# Point mutations in a minibinder against an anti-sigma factor antagonist

The target was an anti-sigma factor antagonist from Verrucomicrobiota.

Target sequence: MQITKSEQGSWVVLTLVGKLDNTGAAELEAALLPLLTGGSVVLDFTEIEYVASSGFRALMVGLKQQTANQGRFVLAAMSEPVRRFFDIAGLGRVFKIVNTVQSVVDGGV

Starting binder sequence: MIPYDLVLKVSKKNRAEAFTRIINTFADEEEDDVDKLVNKYAIRIREILEKDPDKVVTVYVGLDGGKPVIRIEQ

Predicted starting complex, target first:
């Protein structure tokens, strides 16, 4: 999986390409670790094909840590199949899920 | 009799927490086996709770001969 870090306003944007499987989830956790400091983090799912159980675990770790630090943790731009499984699993209301990265930045960061 | 690592009372209120506990229980297991299993579980639980929104469903989670299993008791 490829991970690209950028900044838009006060948001750190992680752009994810590929699969959040065992390998991709480990890479995501490593990339997230220095960012889980109570700031604002958005993950761009535009190019995510699939989220495995390990991927869900990595995302839950990120959410838990940002919540503990009073930070923000947003998931953006999911494909319909990926979003549907979040909803089936009951996770659609646990995460803040938005249609675009731009929509979180528009709030005057 | 199969010993279970986790017994859950799953409802509409705790469905997300229950899913999270299940995937954490299987963190050391083969990902493909876990993914197939949890996908079937999530679909089935959603179906049950849509049909009967007030139901509390007993779910048994564990290993059978080292293989992940989930049993839904209706």
């Amino acid at each position: 999986m490829q991970i690209t870090k950028s900044e838009q306003g006060s948001w750190v944007v992680l752009t994810l390409v590929g699969k959040l499987d065992n390998t991709g989830a480990a890479e995501l956790e490593a990339a997230l670790l220095p960012l889980l400091t109570g700031g604002s983090v958005v993950l761009d799912f535009t190019e995510i094909e699939y989220v495995a159980s390990s991927g869900f675990r990595a995302l839950m770790v990120g959410l838990k840590q940002q919540t503990a630090n009073q930070g923000r943790f947003v998931l953006a731009a999911m494909s319909e199949p990926v979003r549907r499984f979040f909803d089936i699993a009951g996770l659609g209301r646990v995460f803040k899920i938005v249609n675009t990265v731009q929509s979180v930045v528009d709030g005057g960061v | 009799m199969i010993p279970y690592d986790l017994v859950l009372k799953v409802s509409k209120k705790n469905r997300a927490e229950a899913f999270t506990r299940i995937i954490n229980t299987f963190a050391d297991e083969e990902e493909d086996d876990v993914d197939k299993l949890v996908n079937k579980y999530a679909i089935r639980i959603r179906e049950i709770l849509e049909k009967d929104p007030d139901k509390v469903v007993t779910v048994y989670v564990g290993l059978d001969g080292g293989k992940p299993v989930i049993r839904i008791e209706q």

All structures and binding outcomes described here were predicted by computation, and none was measured.

(1) The first trial, A16→G in binder helix 1, gave a predicted gain in binding over the starting design. Alanine had rested against target G90, whereas glycine only grazed target A89, G90, L91 and V94. Binder A42 gained a contact with target A89, and binder I23 lost one with target F56. Removing the methyl group may have let the helix settle more comfortably against this surface. The variant became the parent, the design on which further mutations were made and against which they were judged.

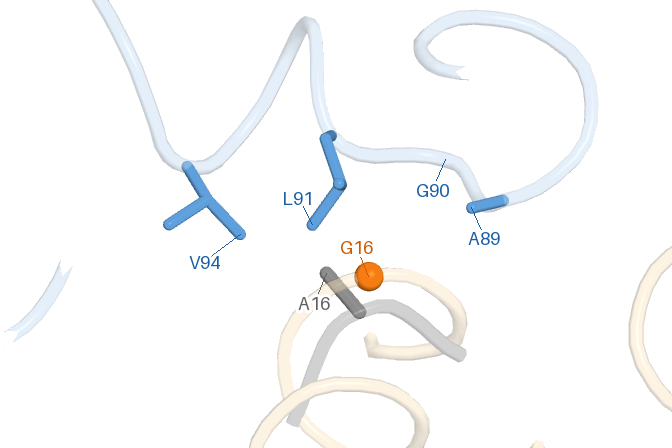
Binder A16→G beside target A89, G90, L91 and V94, with the old side chain in gray, the new residue in orange and the target's residues in blue. Dashes in these pictures mark polar contacts in a single prediction; a bond that most other predictions lack is treated as absent in the text.

(2) F19→L, in the same helix, was predicted to impair binding. The phenylalanine had lain against a hydrophobic patch formed by target F56, F85, A89 and L91, of which leucine reached only A89. New contacts from binder R15 to target G90 and binder I23 to target F56 apparently could not make up for the ring, and F19 was retained.

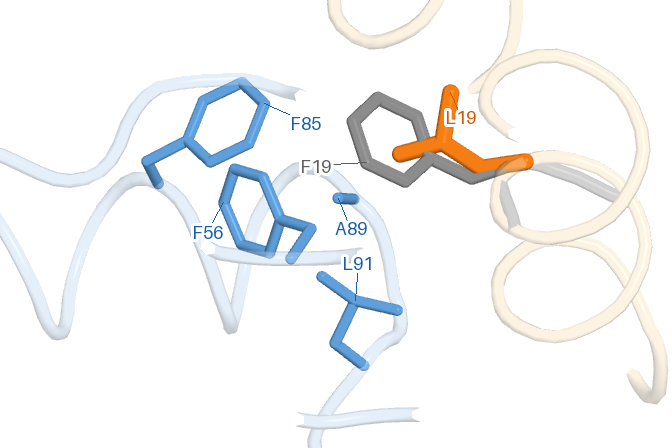
Binder F19→L with target F56, F85, A89 and L91.

(3) F19→M produced a large predicted loss. Methionine likewise kept only target A89. Binder I23 regained target F56, but binder A42 parted from target F85, and binder R15 lost its hydrogen bond to the backbone of target D87. Hydrophobicity alone thus seemed insufficient here, probably because a flexible chain cannot cover the patch as a broad ring does.

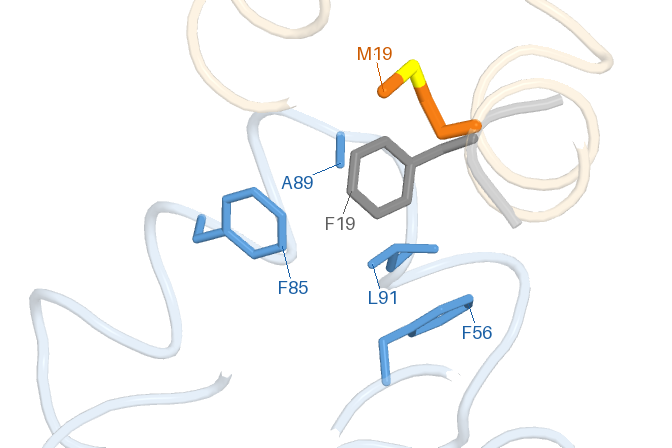
Binder F19→M with target F56, F85, A89 and L91.

(4) In binder helix 2, A42→K was predicted to impair binding severely. The alanine had sat against target F85 and A89. The variant could not be placed reliably on the target, so the lysine's contacts were unknown. A long, charged side chain plausibly had neither room nor a partner at this nonpolar site, and the parent kept its alanine.

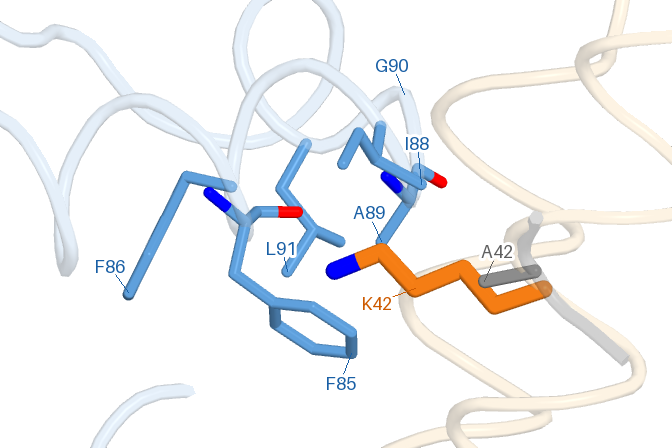
Binder A42→K, laid onto the parent's pose, with target F85, F86, I88, A89, G90 and L91.

(5) A large predicted loss followed from G16→Y in helix 1. Tyrosine pressed against target L91 and V94, which glycine had only brushed, and binder I23 regained target F56. Across the interface, binder E31 lost its hydrogen bond to the backbone of target S54. The added contact brought no net benefit, perhaps because the ring disturbed the seating of the helix.

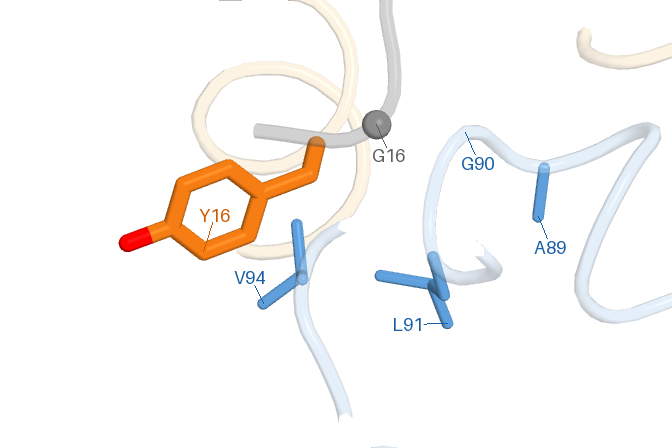
Binder G16→Y beside target A89, G90, L91 and V94.

(6) I23→S, further along helix 1, also brought a large predicted loss. Isoleucine had packed against target S53 and R57, while its backbone formed a hydrogen bond with that arginine. No trustworthy arrangement of the complex emerged with serine. Since serine offers the same backbone groups, the missing hydrophobic bulk was the likelier cause, and I23 stayed.

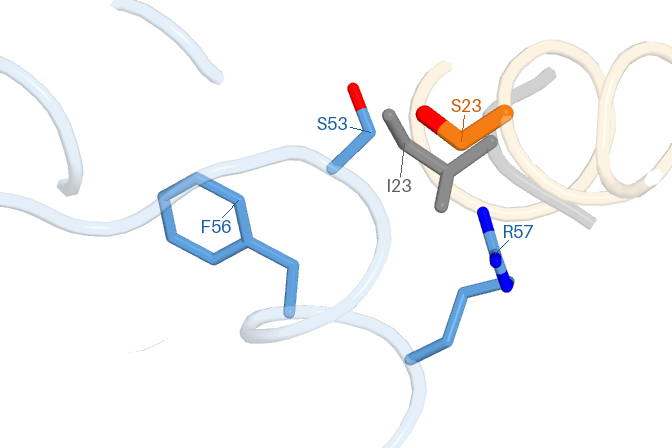
Binder I23→S with target S53, F56 and R57.

(7) G16→H was predicted to impair binding greatly. Histidine replaced the glancing contacts of glycine with packing against target G90 and V94. Binder I23 and I43 picked up target F56 and I88, respectively, but binder F19 and A42 both lost target F85, and A42 also lost target A89. Together with the alanine and tyrosine results, this suggested that position 16 had little room for a side chain. Glycine remained in the parent.

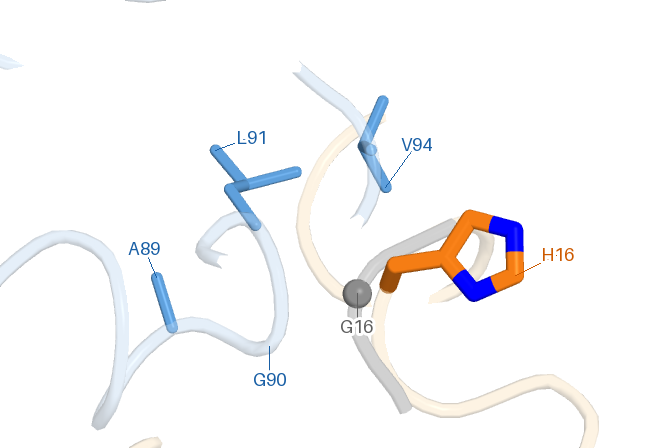
Binder G16→H beside target A89, G90, L91 and V94.

(8) With F19→Q, the predicted loss was again large. Glutamine held on to target A89 and L91 but not to the aromatic F56 and F85. Binder A42 also lost target F85, and binder I23 regained target F56 while giving up its backbone hydrogen bond to target R57. All three replacements had lost direct contact with both target phenylalanines, pointing to ring-against-ring packing as the contribution of binder F19.

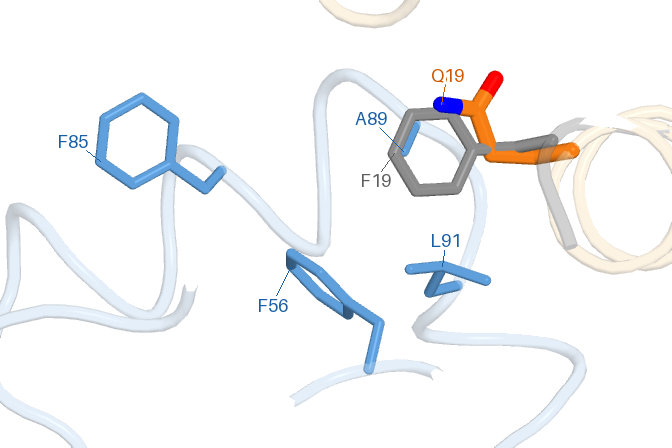
Binder F19→Q with target F56, F85, A89 and L91.

(9) T20→L, in helix 1, was predicted to improve binding. Threonine had touched only target M60; leucine kept that contact and extended to target L91 and F95. Binder N24 also came to rest on target M60. The larger, wholly nonpolar side chain probably matched this hydrophobic surface better than a short one bearing a hydroxyl. The design carrying A16→G/T20→L became the parent.

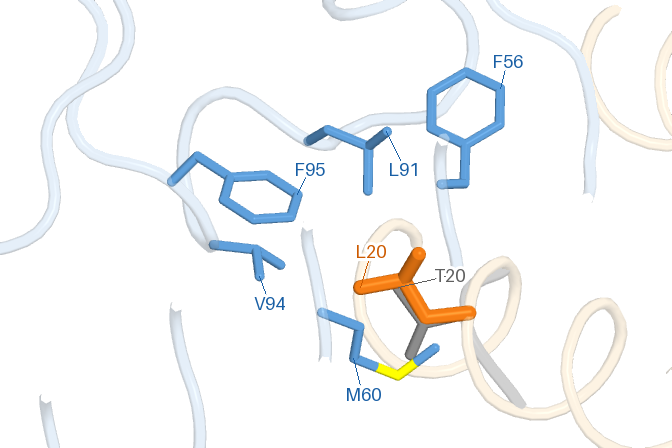
Binder T20→L among target F56, M60, L91, V94 and F95.

(10) R46→M, in helix 2, left predicted binding essentially unchanged. Both side chains leaned on target I88, which suggested that this contact relied on the aliphatic stem of arginine more than on its charge. The mutation was not carried forward.

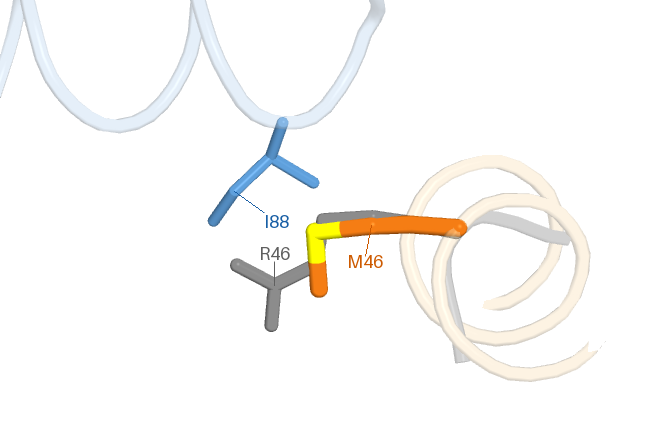
Binder R46→M next to target I88.

(11) D35→I, also in helix 2, led to a predicted loss. Aspartate had formed hydrogen bonds with target Y50 and with both the side chain and backbone of target S53, while touching target A52. Isoleucine preserved only the A52 contact. Nearby, binder E31 gained packing and a backbone hydrogen bond at target S53, but lost its bonds to target S54 and to the backbone of target N22. Removing one carboxylate appeared to unsettle the surrounding polar network, and the parent was kept.

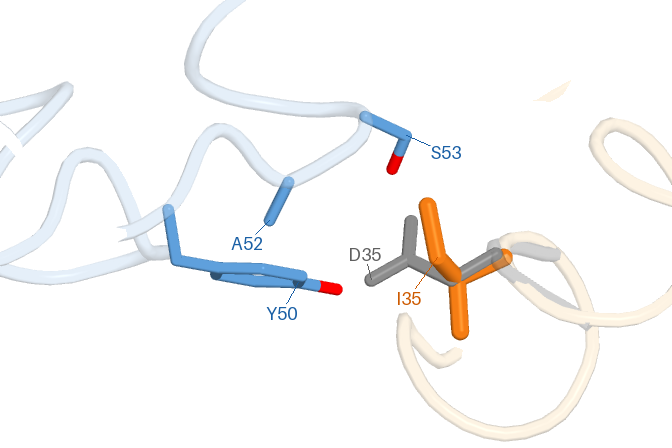
Binder D35→I with target Y50, A52 and S53.

(12) E17→L, in helix 1, made no appreciable difference to predicted binding and was not adopted. Leucine settled against target V94, which glutamate had scarcely reached, while binder R15 lost its hydrogen bond to the backbone of target D87. The two changes may have cancelled, or each may have mattered little.

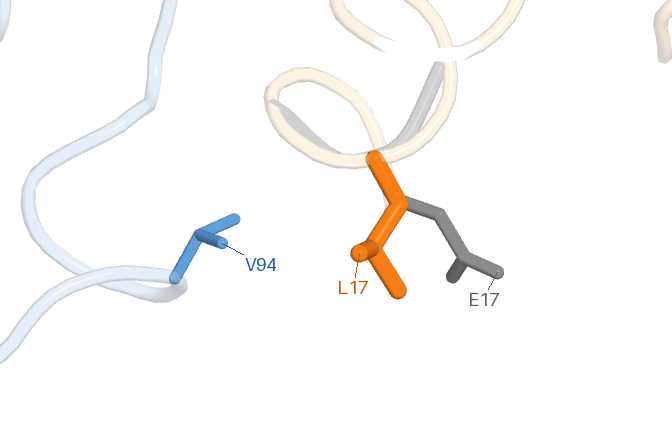
Binder E17→L next to target V94.

(13) K13→E, in a binder loop, was predicted to be neutral. Lysine and glutamate alike made only fleeting contact with target R93. Reversing the charge might have been expected to attract the arginine, but no salt bridge formed, and the parent kept K13.

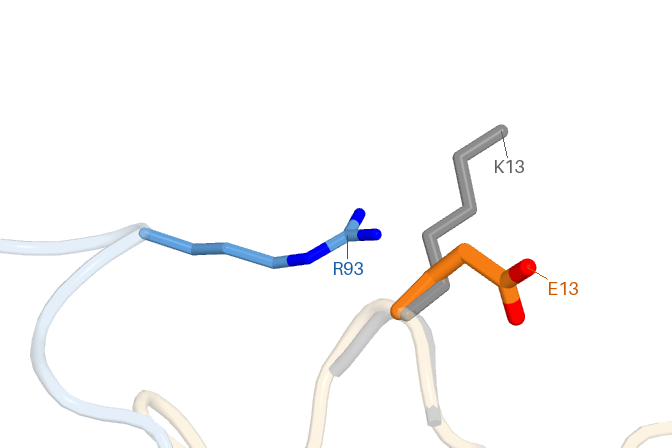
Binder K13→E near target R93.

(14) After A27→Q, in the loop between binder helices 1 and 2, predicted binding stayed level with the parent. Glutamine lay against target R57 just as alanine had, and its amide found no hydrogen-bonding partner on the target. The site seemed to tolerate extra length without rewarding it, and alanine was retained.

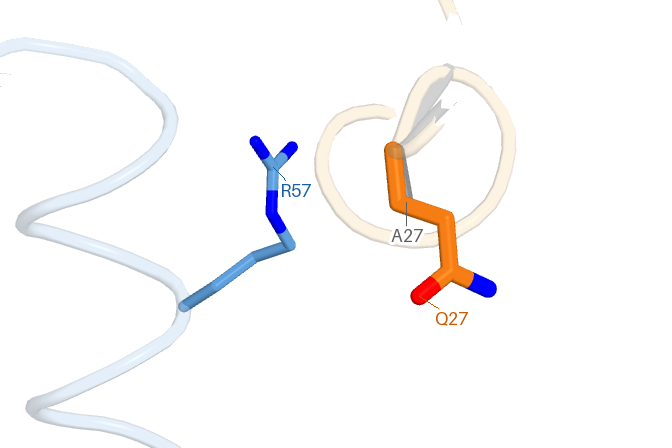
Binder A27→Q next to target R57.

(15) N39→V, in helix 2, yielded neither a predicted gain nor a loss. Valine took over the contact of asparagine with target F85, and the hydrogen bond from binder R15 to the backbone of target D87 disappeared. Although a nonpolar group might suit an aromatic neighbor, it reached no additional target residue, and the mutation was set aside.

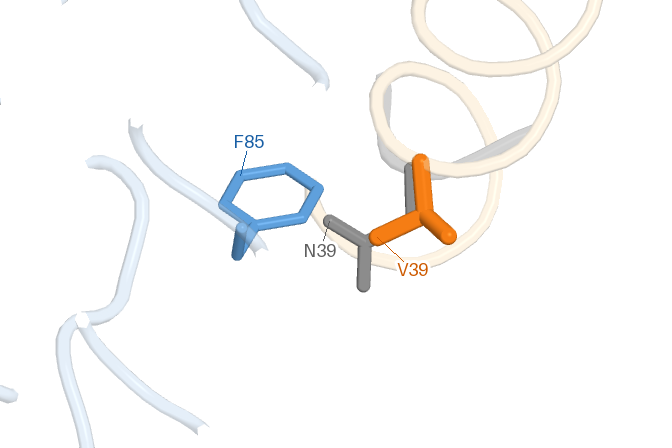
Binder N39→V next to target F85.

(16) L20→E was predicted to impair binding. Glutamate still touched target M60 and formed a salt bridge with target K64, but it gave up target L91 and F95. Binder N24 lost target M60, binder A42 exchanged target A89 for I88, and binder E31 met target D21 while losing a hydrogen bond to target S53. The ion pair was probably worth less than the hydrophobic packing it displaced, and leucine stayed.

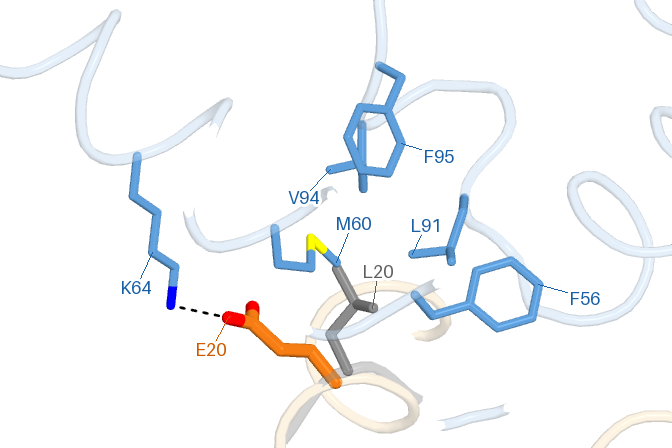
Binder L20→E among target F56, M60, K64, L91, V94 and F95.

(17) D35→A resulted in a predicted loss. Alanine made no lasting contact with the target, forfeiting the hydrogen bonds to target Y50 and S53 and the packing with target A52. Binder E31 again traded its bonds with target N22 and S54 for contacts with target S53. That a small and a bulky nonpolar residue behaved alike implicated the missing carboxylate more than side-chain size.

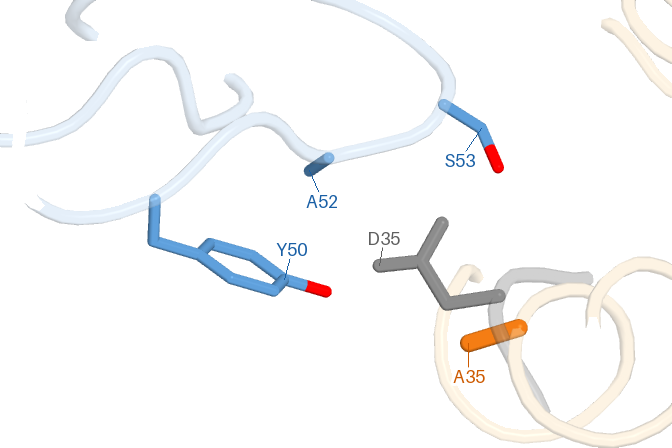
Binder D35→A with target Y50, A52 and S53.

The best design overall was A16→G/T20→L, which had a confidently modelled interface and a large predicted gain in binding over the start.

Final binder sequence: MIPYDLVLKVSKKNRGEAFLRIINTFADEEEDDVDKLVNKYAIRIREILEKDPDKVVTVYVGLDGGKPVIRIEQ

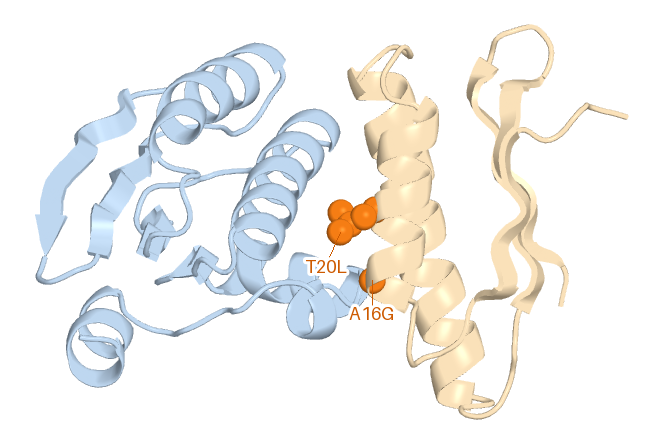
The whole final complex, with the target in pale blue, the binder in pale orange and the A16→G/T20→L positions as orange spheres.

Against this target, the predictions favored a binder that combined close hydrophobic packing from helix 1 with a polar anchor on helix 2. On helix 1, they favored glycine at position 16, an aromatic ring at 19 against target F56, F85, A89 and L91, leucine at 20 across target M60, L91 and F95, and hydrophobic bulk at 23 beside target S53, F56 and R57. On helix 2, they favored a small nonpolar residue at 42 and aspartate at 35, bonded to target Y50 and S53. Binder E31 extended that network to target N22 and S54, although it was never itself mutated. Binder positions 13, 17, 27, 39 and 46 each accepted the one substitution tried, with no predicted benefit. The changes to avoid, according to the predictions, were bulky rings at 16, loss of the ring at 19, glutamate at 20 even with its salt bridge, a small polar residue at 23, nonpolar residues at 35 and a long, charged side chain at 42.